# Fitting a nanobody to an acidic, aromatic site on a PEP-CTERM protein

This site posed a mixed chemical problem: its strands and loops put carboxylates beside tyrosine rings and glycines. A binder had to cover the nonpolar patches without stranding charged groups away from water. The target was a putative secreted Burkholderiales protein with a PEP-CTERM sorting signal, and the binder was a nanobody. Every structure, gain and loss described here was computed rather than measured.

Target: MKLKQVLSNAAVAATLLWAGIANAAWYQFTLTGDYSATWQIDSATIPDEYGLGGGMLFYDVVGNYTGAVSELADVTFYHADVGGGLTLEDYYGGSILVQTDGPQLYSGSEEAPSFLAGTYQLTEYQGPGAYTLTISAVPEPATYGMLLAGMGLVGFAVRRRQRQ

Starting nanobody: QVKLEESGGGLVQAGGSLRLSCAASERRFRAKPMAWFRQAPGAEREFVAVISSFGQNTYYADSVKGRFTISRDNAKVTVYLQMNNLKREDTAVYFCAVTEDKDVTVSPESYDYWGQGTQVTVSS

Predicted starting complex, target first:
């Protein structure tokens, strides 16, 4: 974000958010409760492994994973027919961070999934744990929207810059 | 505890068919490669077939290609080996295995969990 153009930035940010809402760039995942983690998945990412009616798997997803040896985890999302929910695996640390049951968190095919934004209750697979998962759509920055709305931004952007 | 349980072995005449099953105890193994190996008396375990996570890809040893089909059931944590046109040299104990590695592999040392095995005997 270009805070050096304060007033223009607000107008462009609103335009970029509106354009980005039409096409989510990223999904933000926030897991809380008996385990805590956050991660993002690009909306255009094809899962590394998938199967109809089973689920899909994303390797080396960057995030913050409590207890993991690094910022990477493998993330599996399961079809409703096989228990729903997700699994987070610390592959490089050799451990399972969390395994859950719950609703199916995506629509469409496992090859071309669309994540379902919302707040979900997940339960520990074969255990007593409970979790809340929030999936949020994060809009894509709309560079072309900046071009269309640029007249309002120039006035705000000139007032200072300083500083980096 | 991780458990892999093979079933479906038995005695069959040459030219016949058998279907082996391997049930895994952990749901997450849908997202791991699973394989069949076999071992004849006095021999090393040899690769038979492997199926990738969720069943996207399959690979076969040359000796079974065209006769055996590996598959997995997305509703269960189960892998199958359909064996057709069985030959005397297919006689062995068949083992199911799961690897924690991301890639499919033909090397038995890359597999982390093994079943107890099921006997297949092909009589002529």
């Amino acid at each position: 974000m270009k805070l050096k153009q304060v007033l223009s930035n607000a107008a462009v940010a609103a335009t970029l958010l509106w354009a980005g809402i039409a096409n989510a760039a990223w999904y933000q995942f926030t897991l809380t409760g008996d385990y805590s983690a956050t991660w993002q998945i690009d909306s255009a990412t094809i899962p590394d492994e998938y199967g109809l009616g089973g689920g899909m798997l994303f390797y080396d997803v960057v995030g913050n994973y409590t207890g993991a040896v690094s910022e990477l985890a493998d993330v599996t999302f399961y079809h409703a027919d096989v228990g729903g929910g997700l699994t987070l695996e610390d592959y490089y640390g050799g451990s399972i961070l969390v395994q859950t049951d719950g609703p199916q968190l995506y629509s469409g095919s496992e090859e071309a999934p669309s994540f379902l934004a919302g707040t979900y209750q997940l339960t520990e697979y074969q255990g007593p744990g409970a979790y809340t998962l929030t999936i949020s759509a994060v809009p894509e920055p709309a560079t072309y929207g900046m071009l269309l709305a640029g007249m309002g931004l120039v006035g705000f952007a000139v007032r200072r810059r300083q500083r980096q | 505890q991780v458990k892999l349980e093979e079933s479906g072995g038995g005695l069959v005449q040459a030219g016949g068919s058998l279907r082996l099953s391997c049930a895994a105890s952990e749901r997450r193994f849908r997202a791991k490669p699973m394989a069949w190996f076999r071992q004849a008396p006095g021999a090393e375990r040899e690769f038979v077939a492997v199926i990738s996570s969720f069943g996207q890809n399959t690979y076969y040893a040359d000796s079974v290609k065209g006769r055996f089909t590996i598959s997995r059931d997305n509703a269960k944590v189960t892998v199958y080996l359909q064996m057709n046109n069985l030959k005397r040299e297919d006689t062995a104990v068949y083992f199911c295995a799961v690897t924690e590695d991301k890639d499919v592999t033909v090397s038995p040392e890359s597999y982390d969990y093994w079943g107890q095995g099921t006997q297949v005997t092909v009589s002529s």

Numbering is sequential along each chain, not an antibody scheme. Mutations are always in the binder, and each mutant was compared with the baseline, the best design up to that point.

## A31L

A31L was predicted to come out behind the baseline. The CDR1 alanine had only grazed target L57 and T76, and with leucine the binder could not be placed reliably. The larger side chain may have lacked room.

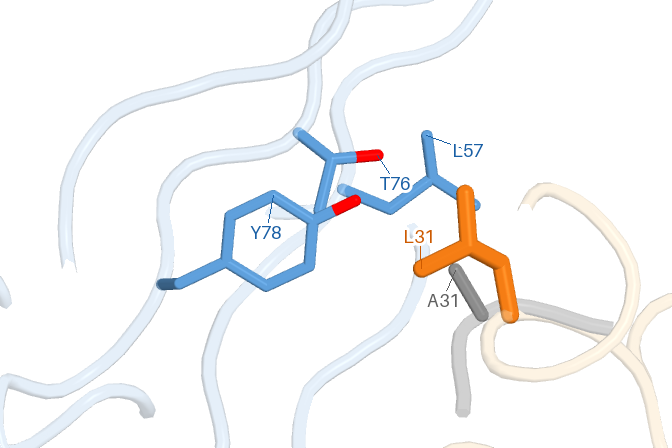
A31L beside target L57, T76 and Y78, with the old side chain gray, the new one orange and target residues blue. These views use one predicted model apiece and draw its polar contacts as dashes; the description keeps to bonds found in a majority of the models.

## A31L and F54Y

Swapping in A31L and F54Y gave a much weaker predicted binder, with no dependable binding geometry. In CDR2, F54 had rested against target E49, Y50, G51, G54, G55, M56 and T76. The drop exceeded that of A31L alone, suggesting that tyrosine's hydroxyl fitted poorly there.

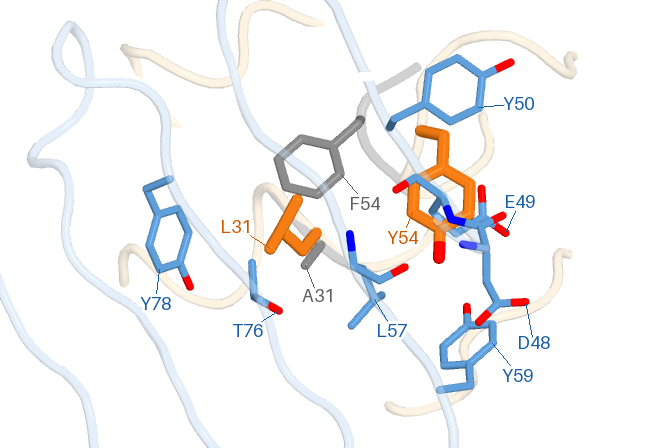
F54Y and A31L, overlaid on the earlier pose, near target E49, Y50, L57 and T76.

## S53Y

Predicted binding under S53Y was impaired. The CDR2 serine had sat against target E49, while the mutant's placement was uncertain. A ring was probably too bulky for that spot.

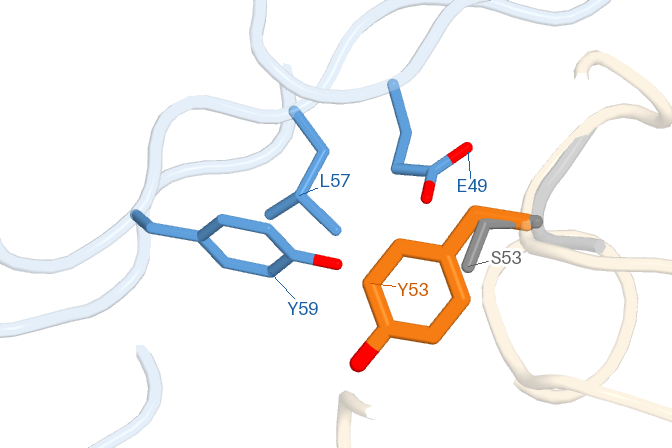
S53Y with target E49, L57 and Y59.

## S52A, S53A, K102Y and S110D

With S52A, S53A, K102Y and S110D, computed affinity slipped and no convincing complex emerged. Binder S52 had brushed target E49, S53 had leaned on it, and S110 had no consistent partner. K102, in CDR3, had formed salt bridges with target D60 and D74, which tyrosine could not replace, though the four mutations left the cause unresolved.

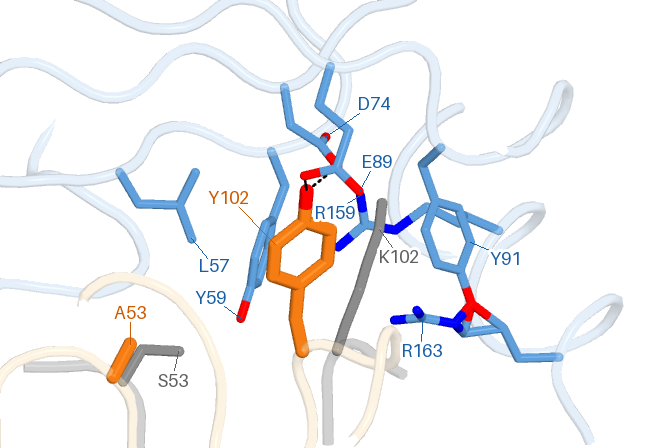
K102Y and S53A with target L57, Y59, D74, E89 and Y91.

## F54S

With F54S, the target was expected to find the nanobody a far looser partner. No reliable arrangement remained. Glycines leave backbone exposed for a flat ring to lie on, and serine presumably could not cover the glycine-rich patch that F54 had occupied.

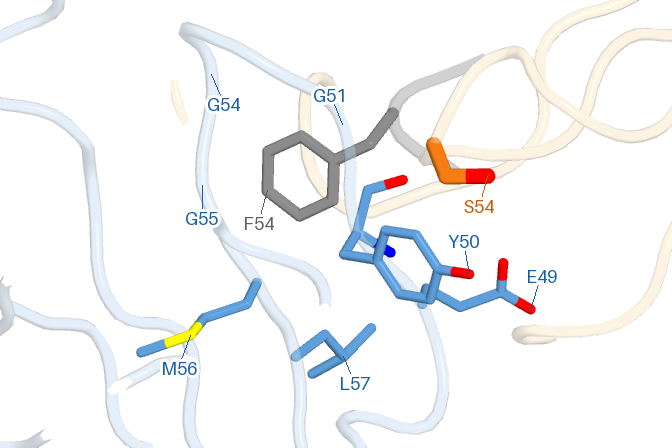
F54S, overlaid on the earlier pose, near target Y50, G51, G54, G55 and M56.

## R28V

R28V finished behind the baseline in the predictions. The CDR1 arginine had lain against target I96 and Q99, which valine scarcely reached. Binder R30 and Q56 gained hydrogen bonds to target V82 and Y50, respectively, but these apparently did not make up for the shorter side chain.

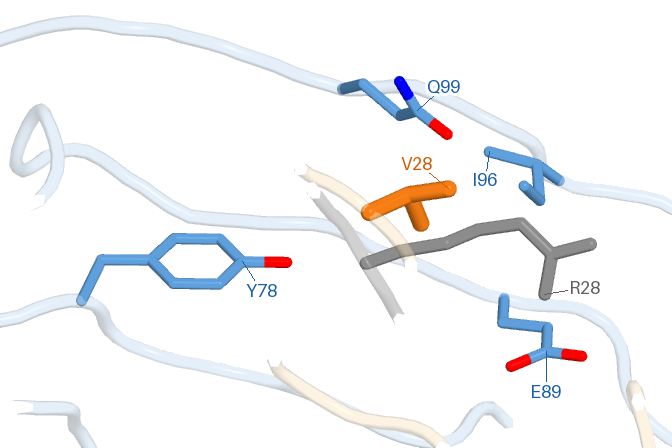
R28V with target Y78, E89, I96 and Q99.

## S53A, Q56S, E100R and D103Y

Introducing S53A, Q56S, E100R and D103Y produced a stronger predicted binder, which became the baseline. A53 kept the contact with target E49. S56 stayed against target Y50 and added a hydrogen bond to E49, as did binder S52. Binder F54 traded target E49 for Y78.

In CDR3, E100R removed a negative charge near target E89, although the arginine only skimmed target Y91. Y103 met target Y59, where aspartate had made no lasting contact. Less repulsion and more aromatic contact plausibly helped, but no mutation was isolated.

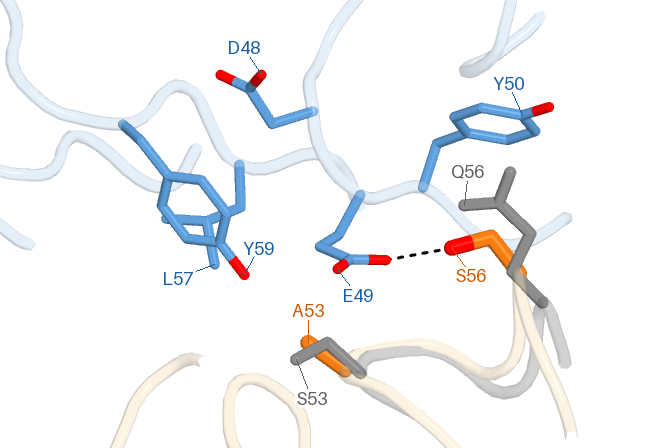
Q56S and S53A with target D48, E49, Y50, L57 and Y59.

## A53R

Modelled binding under A53R was severely impaired. Arginine kept alanine's contact with target E49, reached L57 and formed a salt bridge with E89, so the contacts alone did not explain the loss. Together with S53Y, it suggested a position too cramped for large residues.

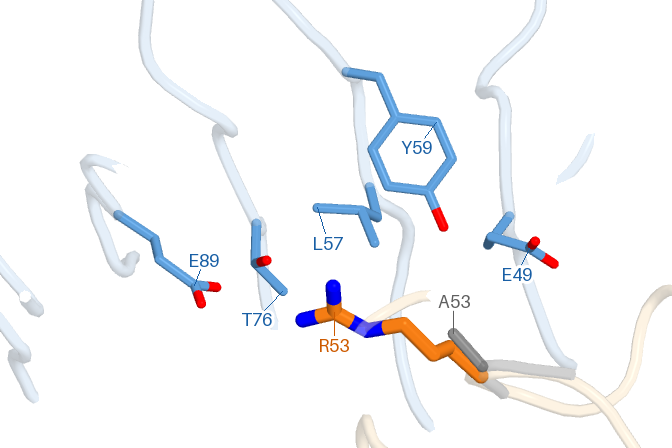
A53R with target E49, L57, Y59, T76 and E89.

## D101T and V104G

When D101T and V104G were made in CDR3, predicted affinity climbed, and both were carried forward. Threonine gave up aspartate's hydrogen bond to target Y91, and position 104 had no stable contact before or after. Elsewhere, binder E26 gained a hydrogen bond to target Y125, and R28 settled against the same ring. Shedding a negative charge or relaxing the loop may have helped.

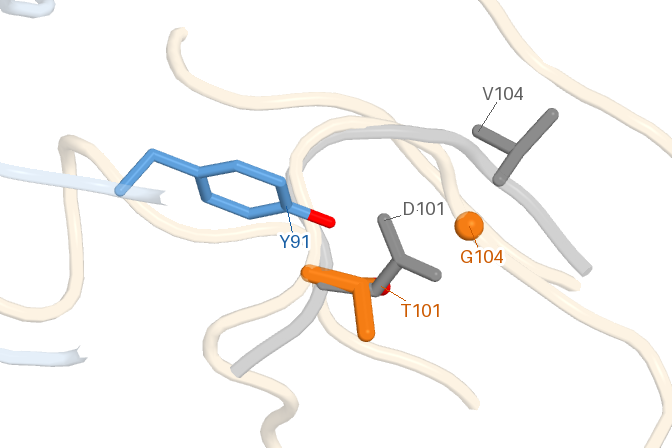
D101T and V104G with target Y91.

## R30K and F54L

R30K with F54L made the nanobody a much looser partner in the model. K30 kept the contact with target V82, hydrogen-bonded to its backbone and reached Y78. L54 touched target E49, Y50 and M56 but lost G54, G55, T76 and Y78. Binder E26 and R28 also left target Y125. The missing ring was a likely contributor, though neither mutation was tested alone.

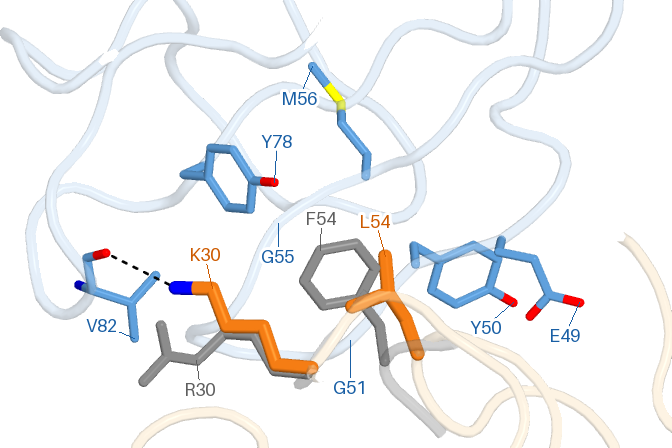
F54L and R30K with target Y50, G55, M56, Y78 and V82.

## A53K and K102F

A53K plus K102F was computed to land far behind the baseline, without a trustworthy binding mode. The pair put a long side chain where alanine had met target E49 and removed the charge that had paired with target D60 and D74. Either could have been responsible.

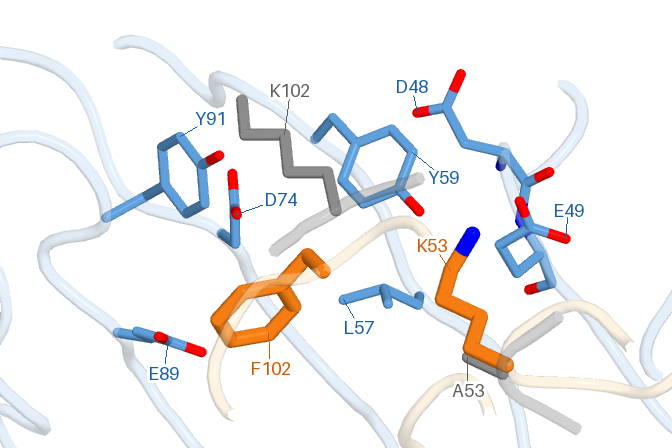
K102F and A53K, overlaid on the earlier pose, near target E49, Y59, D74 and Y91.

## K102W

Swapping in K102W left a far weaker predicted binder whose position was unresolved. Lysine had lain against target Y59 and Y91, with a backbone hydrogen bond to Y59 and salt bridges to D60 and D74. This single mutant suggested that aromatic bulk could not replace a slender chain with a positive tip, consistent with the tyrosine and phenylalanine mutants.

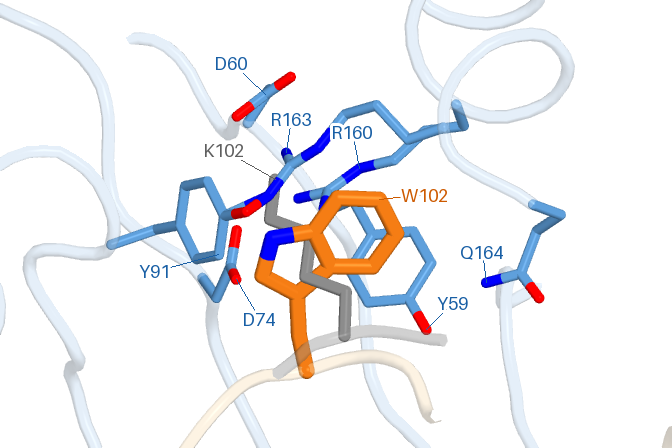
K102W with target Y59, D60, D74 and Y91.

## K32R

Computed binding under K32R was heavily impaired. Both residues formed a salt bridge with target E89, but binder E26 and R28 lost their hold on target Y125. The broader guanidinium may have shifted CDR1, although the local contact offered no explanation.

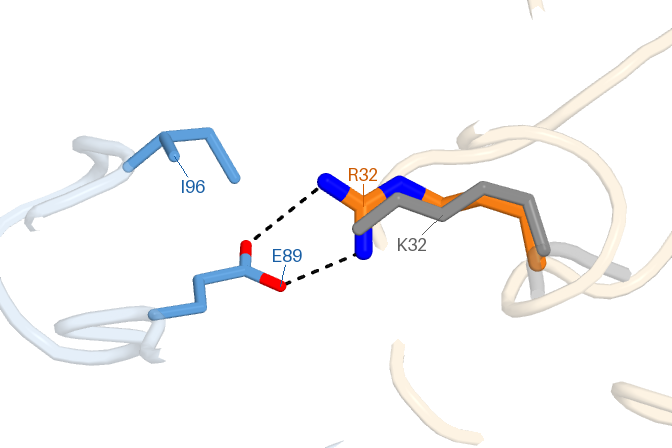
K32R with target E89 and I96.

## R30S

With R30S, expected affinity rose, and the mutation joined the baseline. Arginine had rested on target V82, whereas serine had no persistent contact. Binder R27 now reached V82, and framework N74 hydrogen-bonded to the backbone of target L52. Trimming this side chain perhaps let its neighbours sit better.

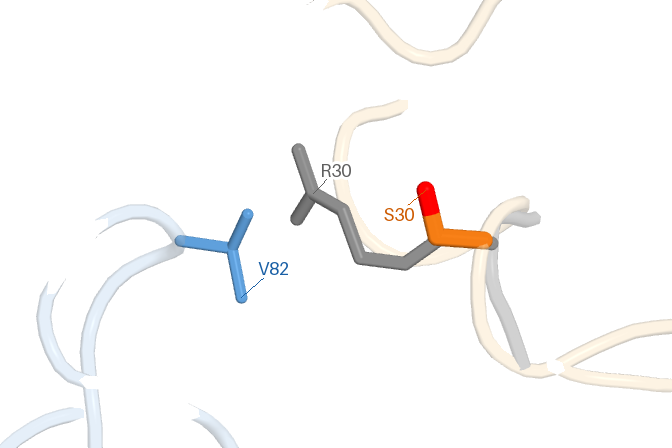
R30S with target V82.

## A53S, G55Y, S56D and Y103H

With A53S, G55Y, S56D and Y103H, the target was predicted to find the nanobody a far looser partner. Binder Y55 made fuller contact with target Y50, and H103 stayed against target Y59. However, S53 only grazed target E49, and D56 lost serine's hydrogen bonds to E49 and the Y50 backbone. Binder N57 also let go of E49. Repulsion between D56 and that glutamate was a plausible cause, though not isolated.

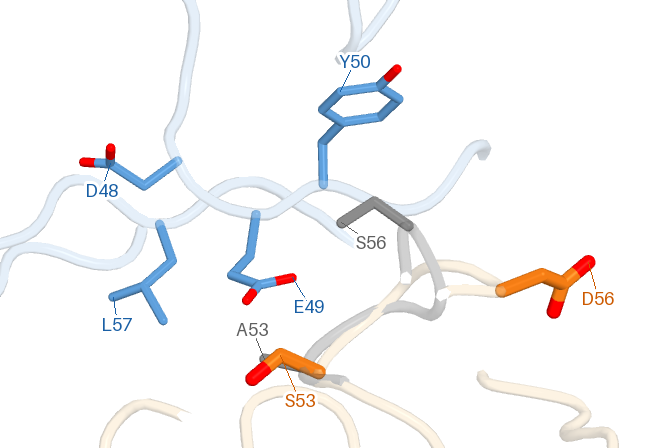
A53S and S56D with target D48, E49, Y50 and L57.

## S52N, F54I, R100K and Y103F

S52N, F54I, R100K and Y103F together were predicted to come out far behind the baseline, with no credible placement. Binder S52 had hydrogen-bonded to target E49, R100 had made only glancing contacts, and Y103 had rested on target Y59. Losing the F54 ring fitted the earlier pattern, but the blame could not be apportioned.

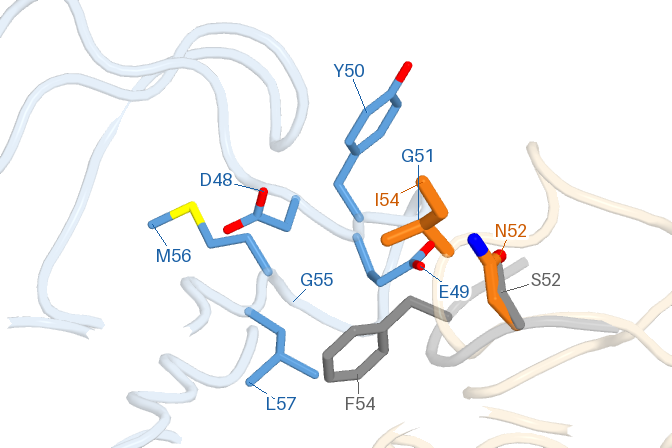
F54I and S52N, overlaid on the earlier pose, near target E49, Y50, G55 and M56.

## The final design

The best design carried R30S, S53A, Q56S, E100R, D101T, D103Y and V104G. Its interface was confidently modelled, and its predicted binding was far better than the starting nanobody's.

Final sequence: QVKLEESGGGLVQAGGSLRLSCAASERRFSAKPMAWFRQAPGAEREFVAVISAFGSNTYYADSVKGRFTISRDNAKVTVYLQMNNLKREDTAVYFCAVTRTKYGTVSPESYDYWGQGTQVTVSS

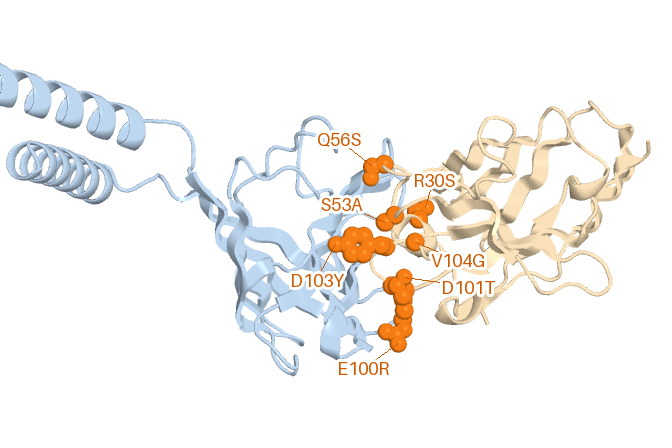
The whole final complex, with the target pale blue, the binder pale orange and side chains that differ from the start as orange spheres.

## What this target wanted

The predictions favored phenylalanine at binder position 54, against target Y50, G54, G55, M56, T76 and Y78. They favored lysine at 102 for target D60 and D74, and lysine over arginine at 32 for target E89.

Near target E49, the preferred CDR2 had a small residue at 53 and neutral hydrogen bonders at 52, 56 and 57. In CDR1, the favored design kept small residues at 30 and 31, with E26, R27 and R28 against target Y125 and both arginines paired with target D101. Tyrosine at 103 and fewer acidic residues in CDR3 were favored only as parts of combinations.

The changes to avoid, by these predictions, were bulk at 31 or 53, replacing F54 or K102, shortening R28, and probably an acid at 56. An extra or preserved salt bridge was no guarantee of better predicted binding when the side chain grew larger.